A single tryptophan, the only one in the target, lies near a phenylalanine and a leucine in the site considered here, along with an aspartate-rich helix and the C-terminal tail. The target is a DUF1292 domain-containing protein from Paenibacillus, and the binder is a nanobody.

Target sequence: MNVHIESADMKKNEDGHFIGHTLFSIEGYKDSYELTFFSKRGKEWDYSINFAKESGKEEDLLTIDKLIEEDDDLFDQLLDAALDSMEPTASE

Starting nanobody: QLQLVESGGGLVQAGGSMRLSCAASGTLDIHAMGWHRQAPGKQRELVAKIRRSSTKYDDSVKGRFTISRDNTKNTVYLQMNSLKVEDTAVYYCAAWVLDDGYYEYWGQGTQVTVSS

All structures and binding outcomes here are computed, not measured. Residues are numbered sequentially along each chain, without an antibody scheme. Each variant is compared with its parent, the best design so far.

## Variant 1: position 101

Binder glycine 101, which only grazes target Lys12 and Phe18 from CDR3, changes to tyrosine. The substitution leaves the predicted hold on the target as it was, and is not kept. The new ring rests on target Pro88, but binder Trp96 and Tyr102 lose that proline, suggesting that one contact simply displaces others.

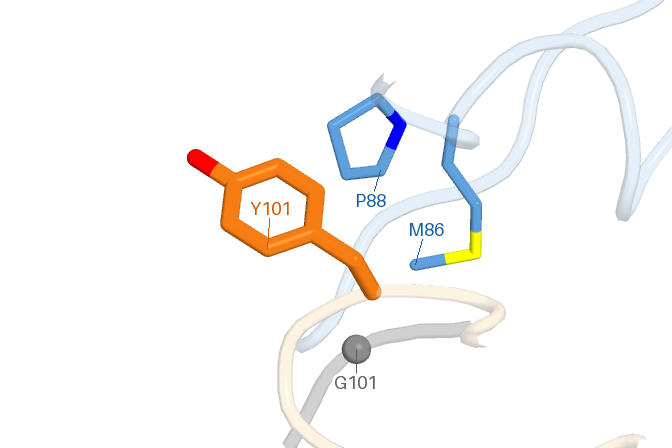
Glycine 101 to tyrosine near target Met86 and Pro88, with the old binder overlaid on the new pose and the old residue gray, the new orange and the target's blue. Dashes in these pictures mark polar contacts in a single prediction; the text follows the consensus of the predictions, so the two can differ.

## Variant 2: position 99

Binder aspartate 99, at the fringe of target Phe18, Arg41 and Lys43, changes to glutamate. With this substitution, the binder is expected to track the parent closely, so the parent stays. The charge is preserved, which may be enough, though the modelled pose is too uncertain to tell.

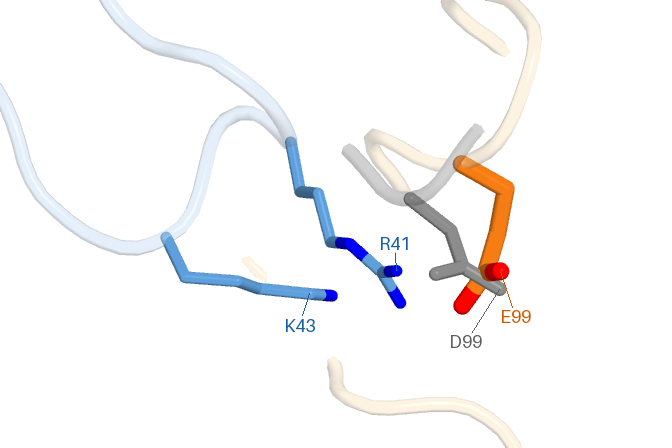
Aspartate 99 to glutamate, with target Arg41 and Lys43.

## Variant 3: position 102

Binder tyrosine 102 changes to asparagine. The tyrosine lies against target Met86 and Pro88 and pairs its backbone with that of Thr89. In the prediction, the substitution seems to hurt binding, and it is dropped. No reliable pose emerges, but a short polar amide plausibly covers these nonpolar side chains poorly.

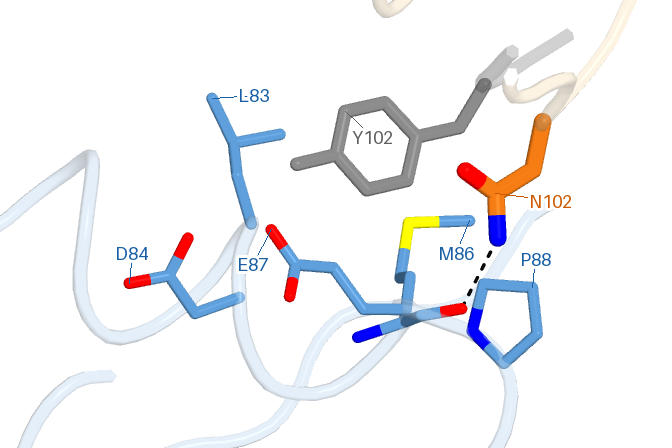
Tyrosine 102 to asparagine, with target Leu83, Met86 and Pro88.

## Variant 4: position 98

Binder leucine 98, nestled against target Phe18, Gly42 and Leu83, changes to glycine. This is likely a setback for predicted binding, so leucine stays. The new contacts are uncertain, but losing the side chain probably uncovers a hydrophobic patch and makes CDR3 floppier.

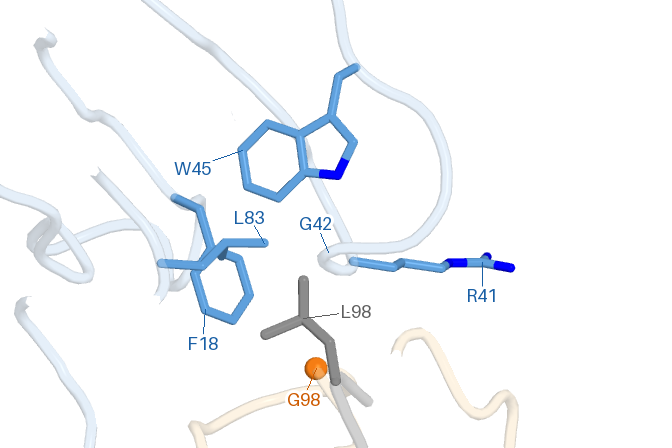
Leucine 98 to glycine, with target Phe18, Gly42, Trp45 and Leu83.

## Variant 5: position 98

Binder leucine 98 changes to glutamine, over the same target Phe18, Gly42 and Leu83. The variant shows poorer computed binding and is set aside. It cannot be placed with confidence, but the result suggests that similar bulk is not enough when the tip is polar.

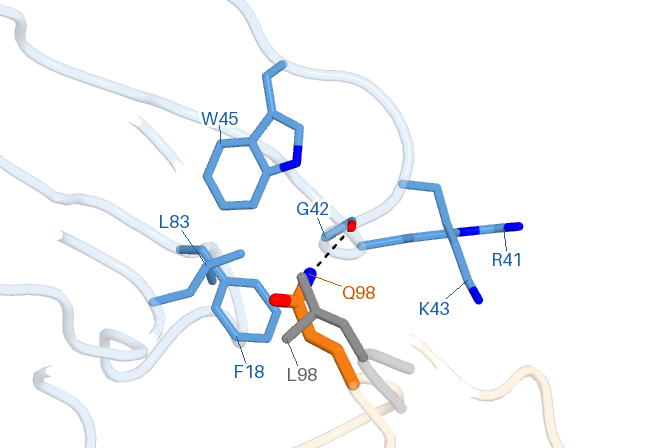
Leucine 98 to glutamine, with target Phe18, Gly42, Trp45 and Leu83.

## Variant 6: position 104

Binder glutamate 104 changes to isoleucine. The glutamate touches target Pro88, and its backbone hydrogen-bonds to those of Thr89 and Ser91. The substitution leaves the predicted hold tighter, and this variant becomes the parent.

Ile104 keeps those contacts and adds target Ala90. Elsewhere, binder Arg51 gains a salt bridge to target Asp76, and binder Asp100 a backbone bond to target Arg41. A branched, nonpolar side chain probably suits both the extended backbone and its proline and alanine neighbours. It also removes a negative charge from a binder facing an acidic target.

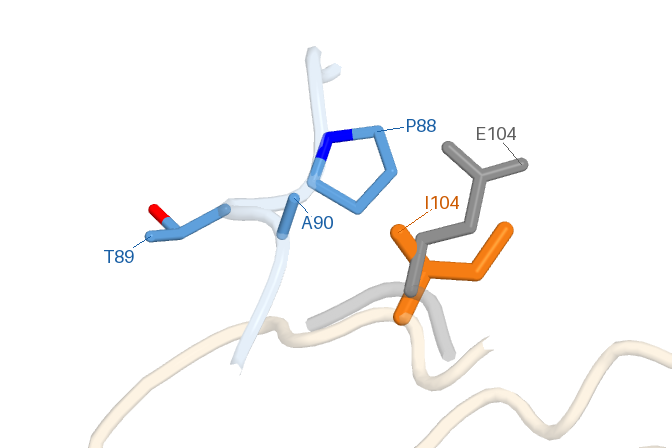
Glutamate 104 to isoleucine, with target Pro88, Thr89 and Ala90.

## Variant 7: positions 31, 51 and 53

Three binder substitutions come together: histidine 31 to arginine in CDR1, and arginine 51 to serine and serine 53 to alanine in CDR2. In the parent, His31 touches target Leu83, Arg51 forms salt bridges with target Asp76 and Asp80, and Ser53 hydrogen-bonds to target Asp73. With all three included, the binder is predicted to outbind the parent, and they are carried forward.

Arg31 takes over both salt bridges while lying against target Leu79 and Leu83. Ser51 hydrogen-bonds to target Asp80, Ala53 meets target Asp76 and Gln77, and binder Asp99 gains a salt bridge to target Lys43. Arginine's greasy stem and charged tip seem well matched to this helix, though the credit cannot be divided from this variant alone.

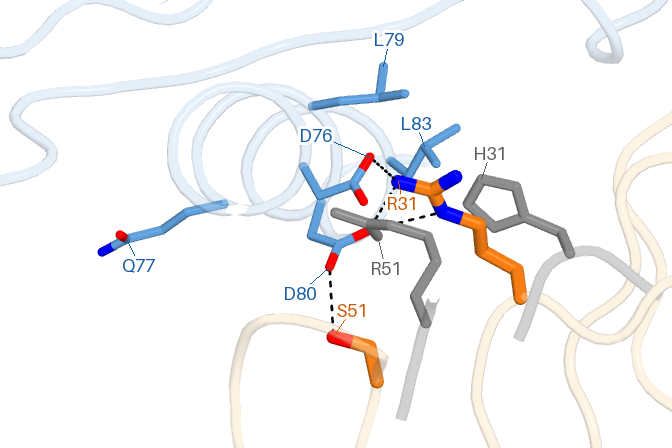
Histidine 31 to arginine and arginine 51 to serine, with target Asp76, Leu79, Asp80 and Leu83.

## Variant 8: position 98

Binder leucine 98, still against target Phe18, Gly42 and Leu83, changes to phenylalanine. This seems to hurt modelled binding, and leucine is retained. The ring additionally reaches target Trp45 and Met86, but binder Arg31 loses target Leu79 and binder Ala53 loses target Gln77. A larger residue may touch more locally while nudging the rest of the interface out of place.

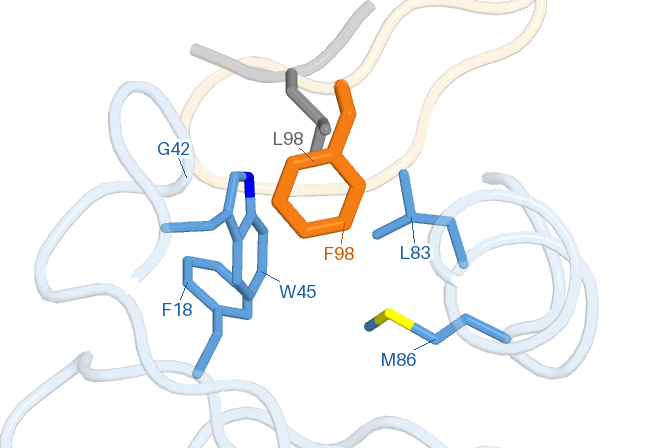
Leucine 98 to phenylalanine, with target Phe18, Trp45, Leu83 and Met86.

## Variant 9: position 99

Binder aspartate 99, now paired with target Lys43, changes to alanine. The prediction makes this a likely setback, so aspartate stays. The salt bridge disappears, and neighbouring binder Asp100 loses its salt bridge and backbone bond to target Arg41. Since glutamate is tolerated in variant 2, a negative charge here probably helps seat CDR3 against this basic loop.

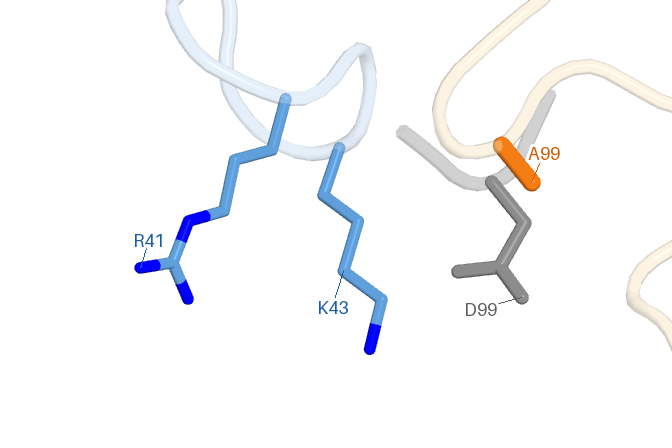
Aspartate 99 to alanine, with target Arg41 and Lys43.

## Variant 10: position 104

Binder isoleucine 104, resting on target Pro88 and Ala90, changes to tyrosine. The variant shows essentially unchanged predicted binding and is not adopted. Tyrosine keeps the packing and backbone bonds and also leans on target Thr89. The position apparently accepts quite different uncharged side chains that cover the tail.

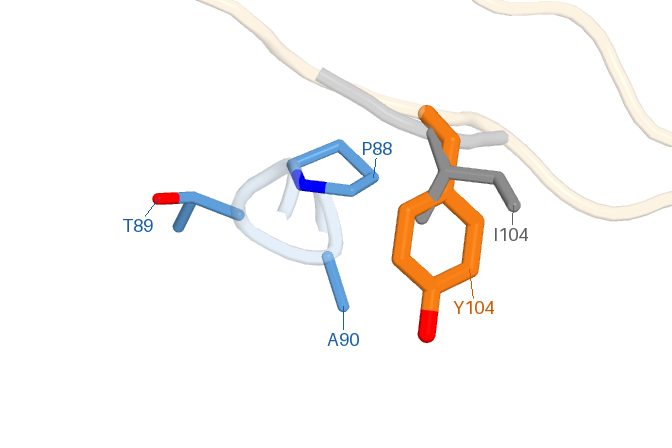
Isoleucine 104 to tyrosine, with target Pro88, Thr89 and Ala90.

## Variant 11: position 98

Binder leucine 98 changes to histidine at the patch formed by target Phe18, Gly42 and Leu83. The substitution leaves the computed hold far looser and is discarded. There is no trustworthy pose to inspect, but a rigid, polar ring may mismatch the patch in both shape and chemistry.

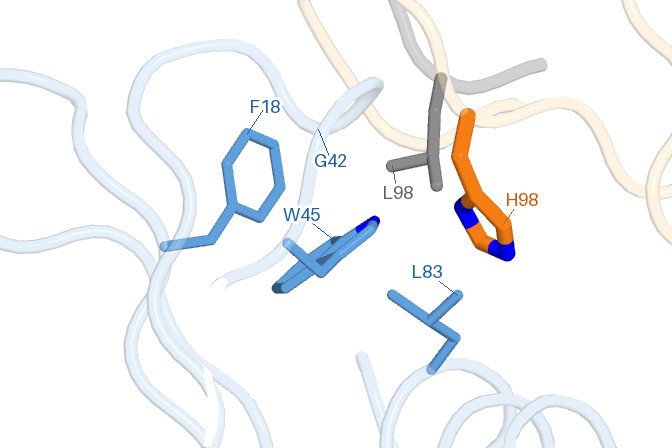
Leucine 98 to histidine, with target Phe18, Gly42, Trp45 and Leu83.

## Variant 12: positions 51, 52 and 104

The binder changes serine 51 to arginine, arginine 52 to glycine and isoleucine 104 to leucine. In the parent, Ser51 bonds to target Asp80, Arg52 forms salt bridges with target Asp73 and Asp76, and Ile104 covers target Pro88 and Ala90. As long as this set is included, the binder is expected to underperform the parent, which stays.

Arg51 pairs with target Asp84, but Gly52 makes no lasting contact, Leu104 misses target Ala90, and binder Arg31 leaves target Leu79 and Leu83. Any of these losses could contribute.

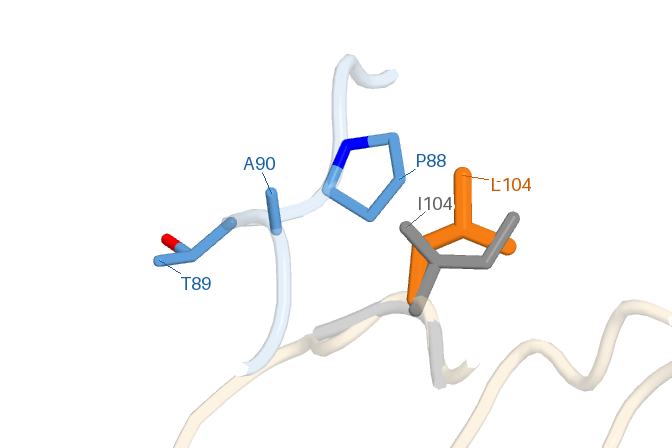
Isoleucine 104 to leucine, with target Pro88, Thr89 and Ala90.

## Variant 13: positions 51, 102 and 103

The binder changes serine 51 to alanine, tyrosine 102 to leucine and tyrosine 103 to histidine. On the target, the serine contacts Asp80, the first tyrosine mainly Met86 and Pro88, and the second Thr89. The set seems binding-neutral in the prediction and is not kept.

Ala51 sits against target Asp80, Leu102 preserves the tyrosine's contacts, and His103 hydrogen-bonds to target Thr89 and Ser91. New CDR2 bonds to target Asp80 may offset salt bridges lost by binder Arg31 and Asp99. Set beside the asparagine variant, this hints that position 102 mainly needs nonpolar bulk.

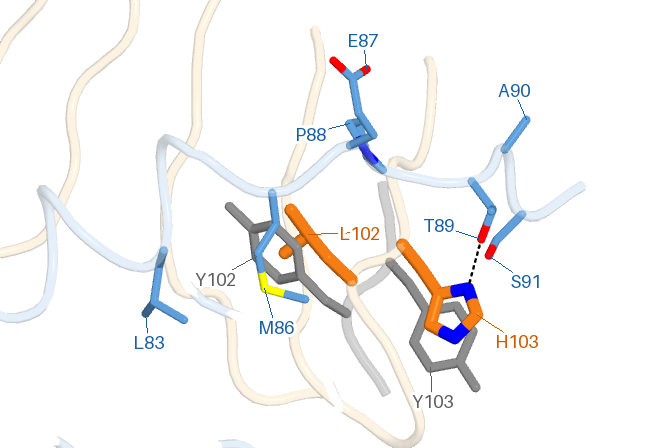
Tyrosine 102 to leucine and tyrosine 103 to histidine, with target Met86, Pro88, Thr89 and Ser91.

## Variant 14: position 98

Binder leucine 98, in contact with target Phe18, Gly42 and Leu83, changes to lysine. This is likely a major setback for predicted binding, and the parent stands. The pose is unresolved, but burying a positive charge on a hydrophobic patch, near target Arg41 and Lys43, is probably costly.

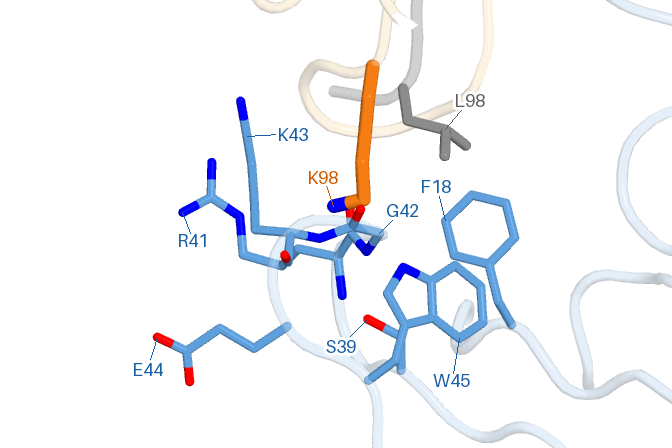
Leucine 98 to lysine, with the variant overlaid on the parent's pose beside target Phe18, Arg41, Lys43 and Trp45.

## Variant 15: position 51

Binder serine 51, hydrogen-bonded to target Asp80, changes to arginine, this time alone. The variant shows poorer modelled binding, so serine stays. Arginine forms salt bridges with target Asp80 and Asp84, yet binder Ala53 loses target Asp76 and Gln77, and binder Arg31 loses target Leu79. With Arg31 already on this helix, another long side chain may crowd its neighbours at a cost that salt bridges do not repay.

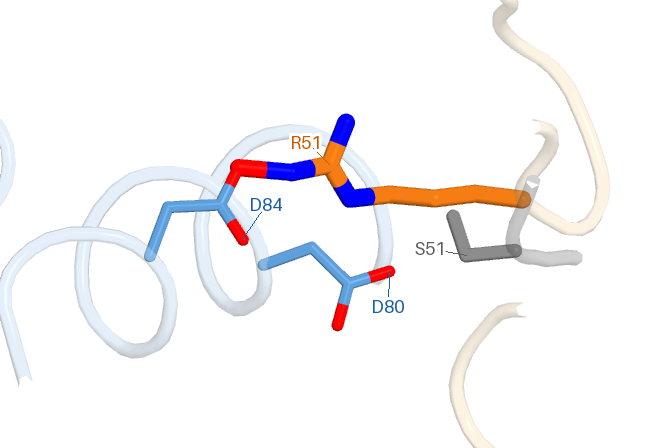
Serine 51 to arginine, with target Asp80 and Asp84.

## Variant 16: position 56

Binder lysine 56 in CDR2 changes to aspartate. The lysine pairs with target Asp84 in the starting design but has no persistent contact in the parent. The substitution leaves the predicted hold far tighter, and this variant becomes the parent.

Asp56 has no persistent contact either. Around it, binder Ser51 gains a hydrogen bond to target Asp84, binder Arg31 packs against target Asp80 and binder Arg52 against target Gln77, while binder Ala53 leaves target Asp76 and Gln77. CDR2 may settle differently on the helix, but the contacts do not explain so large a gain.

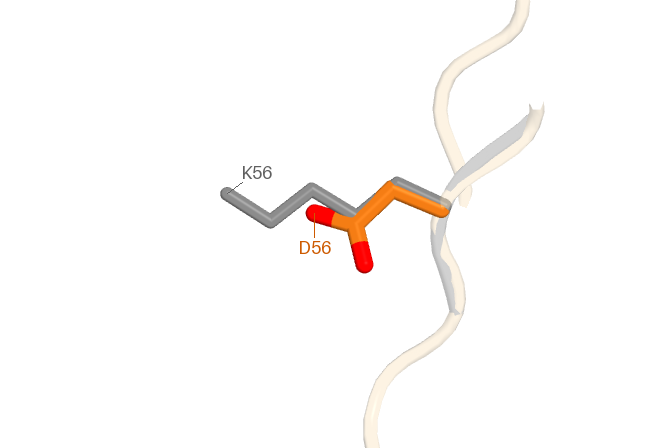
Lysine 56 to aspartate, with the old binder overlaid on the new pose and no target residue near enough to draw.

## Variant 17: positions 31, 98 and 102

The binder changes arginine 31 to isoleucine, leucine 98 to threonine and tyrosine 102 to phenylalanine. In the parent, Arg31 pairs with target Asp76 and Asp80, and Leu98 touches target Gly42, Trp45 and Leu83. Tyr102 spans target Phe18, Leu83 and Met86 to Pro88, and hydrogen-bonds to the Leu83 backbone.

With these substitutions, the binder is predicted to fall far short of the parent, and none is kept. No dependable pose is found. Lost charge, reduced hydrophobic bulk and a missing hydroxyl are all possible causes.

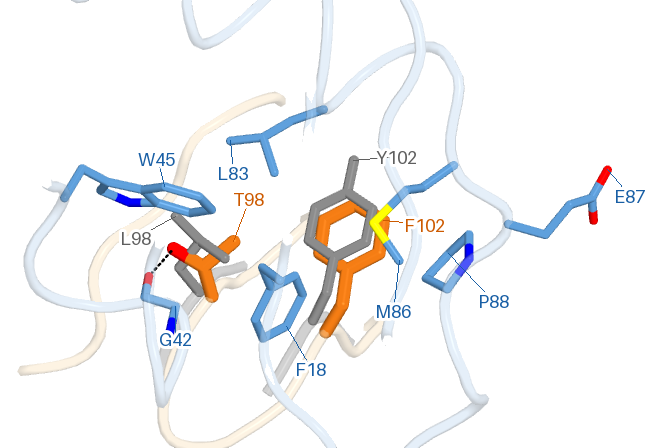
Tyrosine 102 to phenylalanine and leucine 98 to threonine, with target Phe18, Trp45, Leu83, Met86 and Pro88.

## Variant 18: positions 98, 99 and 100

The binder changes leucine 98 to methionine, aspartate 99 to glutamate and aspartate 100 to threonine. In the parent, Leu98 sits on target Gly42, Trp45 and Leu83, Asp99 brushes target Lys43, and Asp100 forms a salt bridge with target Arg41. The combination seems to hurt computed binding and is dropped.

Met98 trades target Trp45 for Phe18, Glu99 remains peripheral, and Thr100 holds target Arg41 only through the backbone. The lost salt bridge or the altered packing could be responsible.

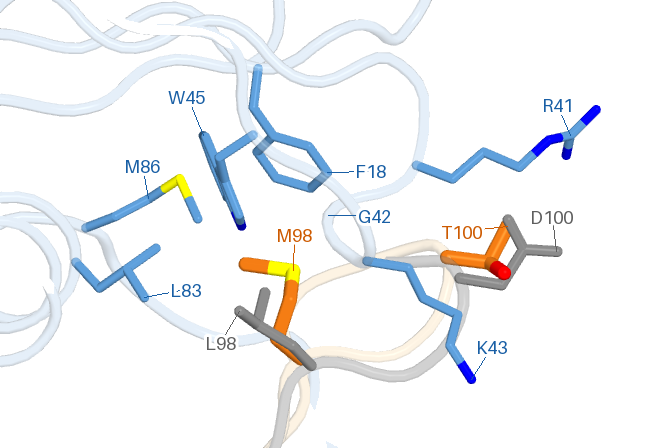
Leucine 98 to methionine and aspartate 100 to threonine, with target Phe18, Arg41, Trp45 and Leu83.

## The resulting design

The best design is variant 16, predicted to bind far better than the start, with a confidently modelled interface. It carries histidine 31 to arginine, arginine 51 to serine, serine 53 to alanine, lysine 56 to aspartate and glutamate 104 to isoleucine.

Final sequence: QLQLVESGGGLVQAGGSMRLSCAASGTLDIRAMGWHRQAPGKQRELVAKISRASTDYDDSVKGRFTISRDNTKNTVYLQMNSLKVEDTAVYYCAAWVLDDGYYIYWGQGTQVTVSS

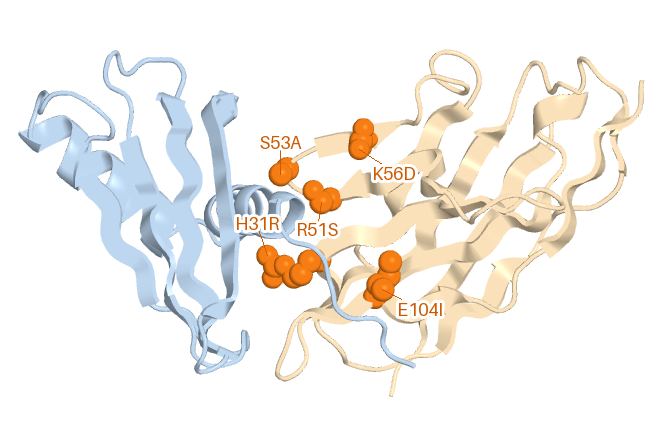
The whole final complex, with the target pale blue, the binder pale orange and the side chains that differ from the start as orange spheres.

On the patch around target Trp45 and Leu83, the predictions favor leucine at binder position 98. Along the target's tail, they favor backbone pairing backed by nonpolar bulk: tyrosine or perhaps leucine at binder position 102, and isoleucine or tyrosine at 104. Acidic residues at binder positions 99 and 100 appear to suit target Arg41 and Lys43.

Facing target Asp76, Asp80 and Asp84, the favored binder has Arg31, Lys49 and Arg52, with small residues at 51 and 53. Aspartate is strongly favored over lysine at 56, for reasons that remain unclear. The predictions argue against glycine, polar, charged or aromatic residues at binder position 98, alanine at 99, asparagine at 102, and arginine at 51 once Arg31 is present.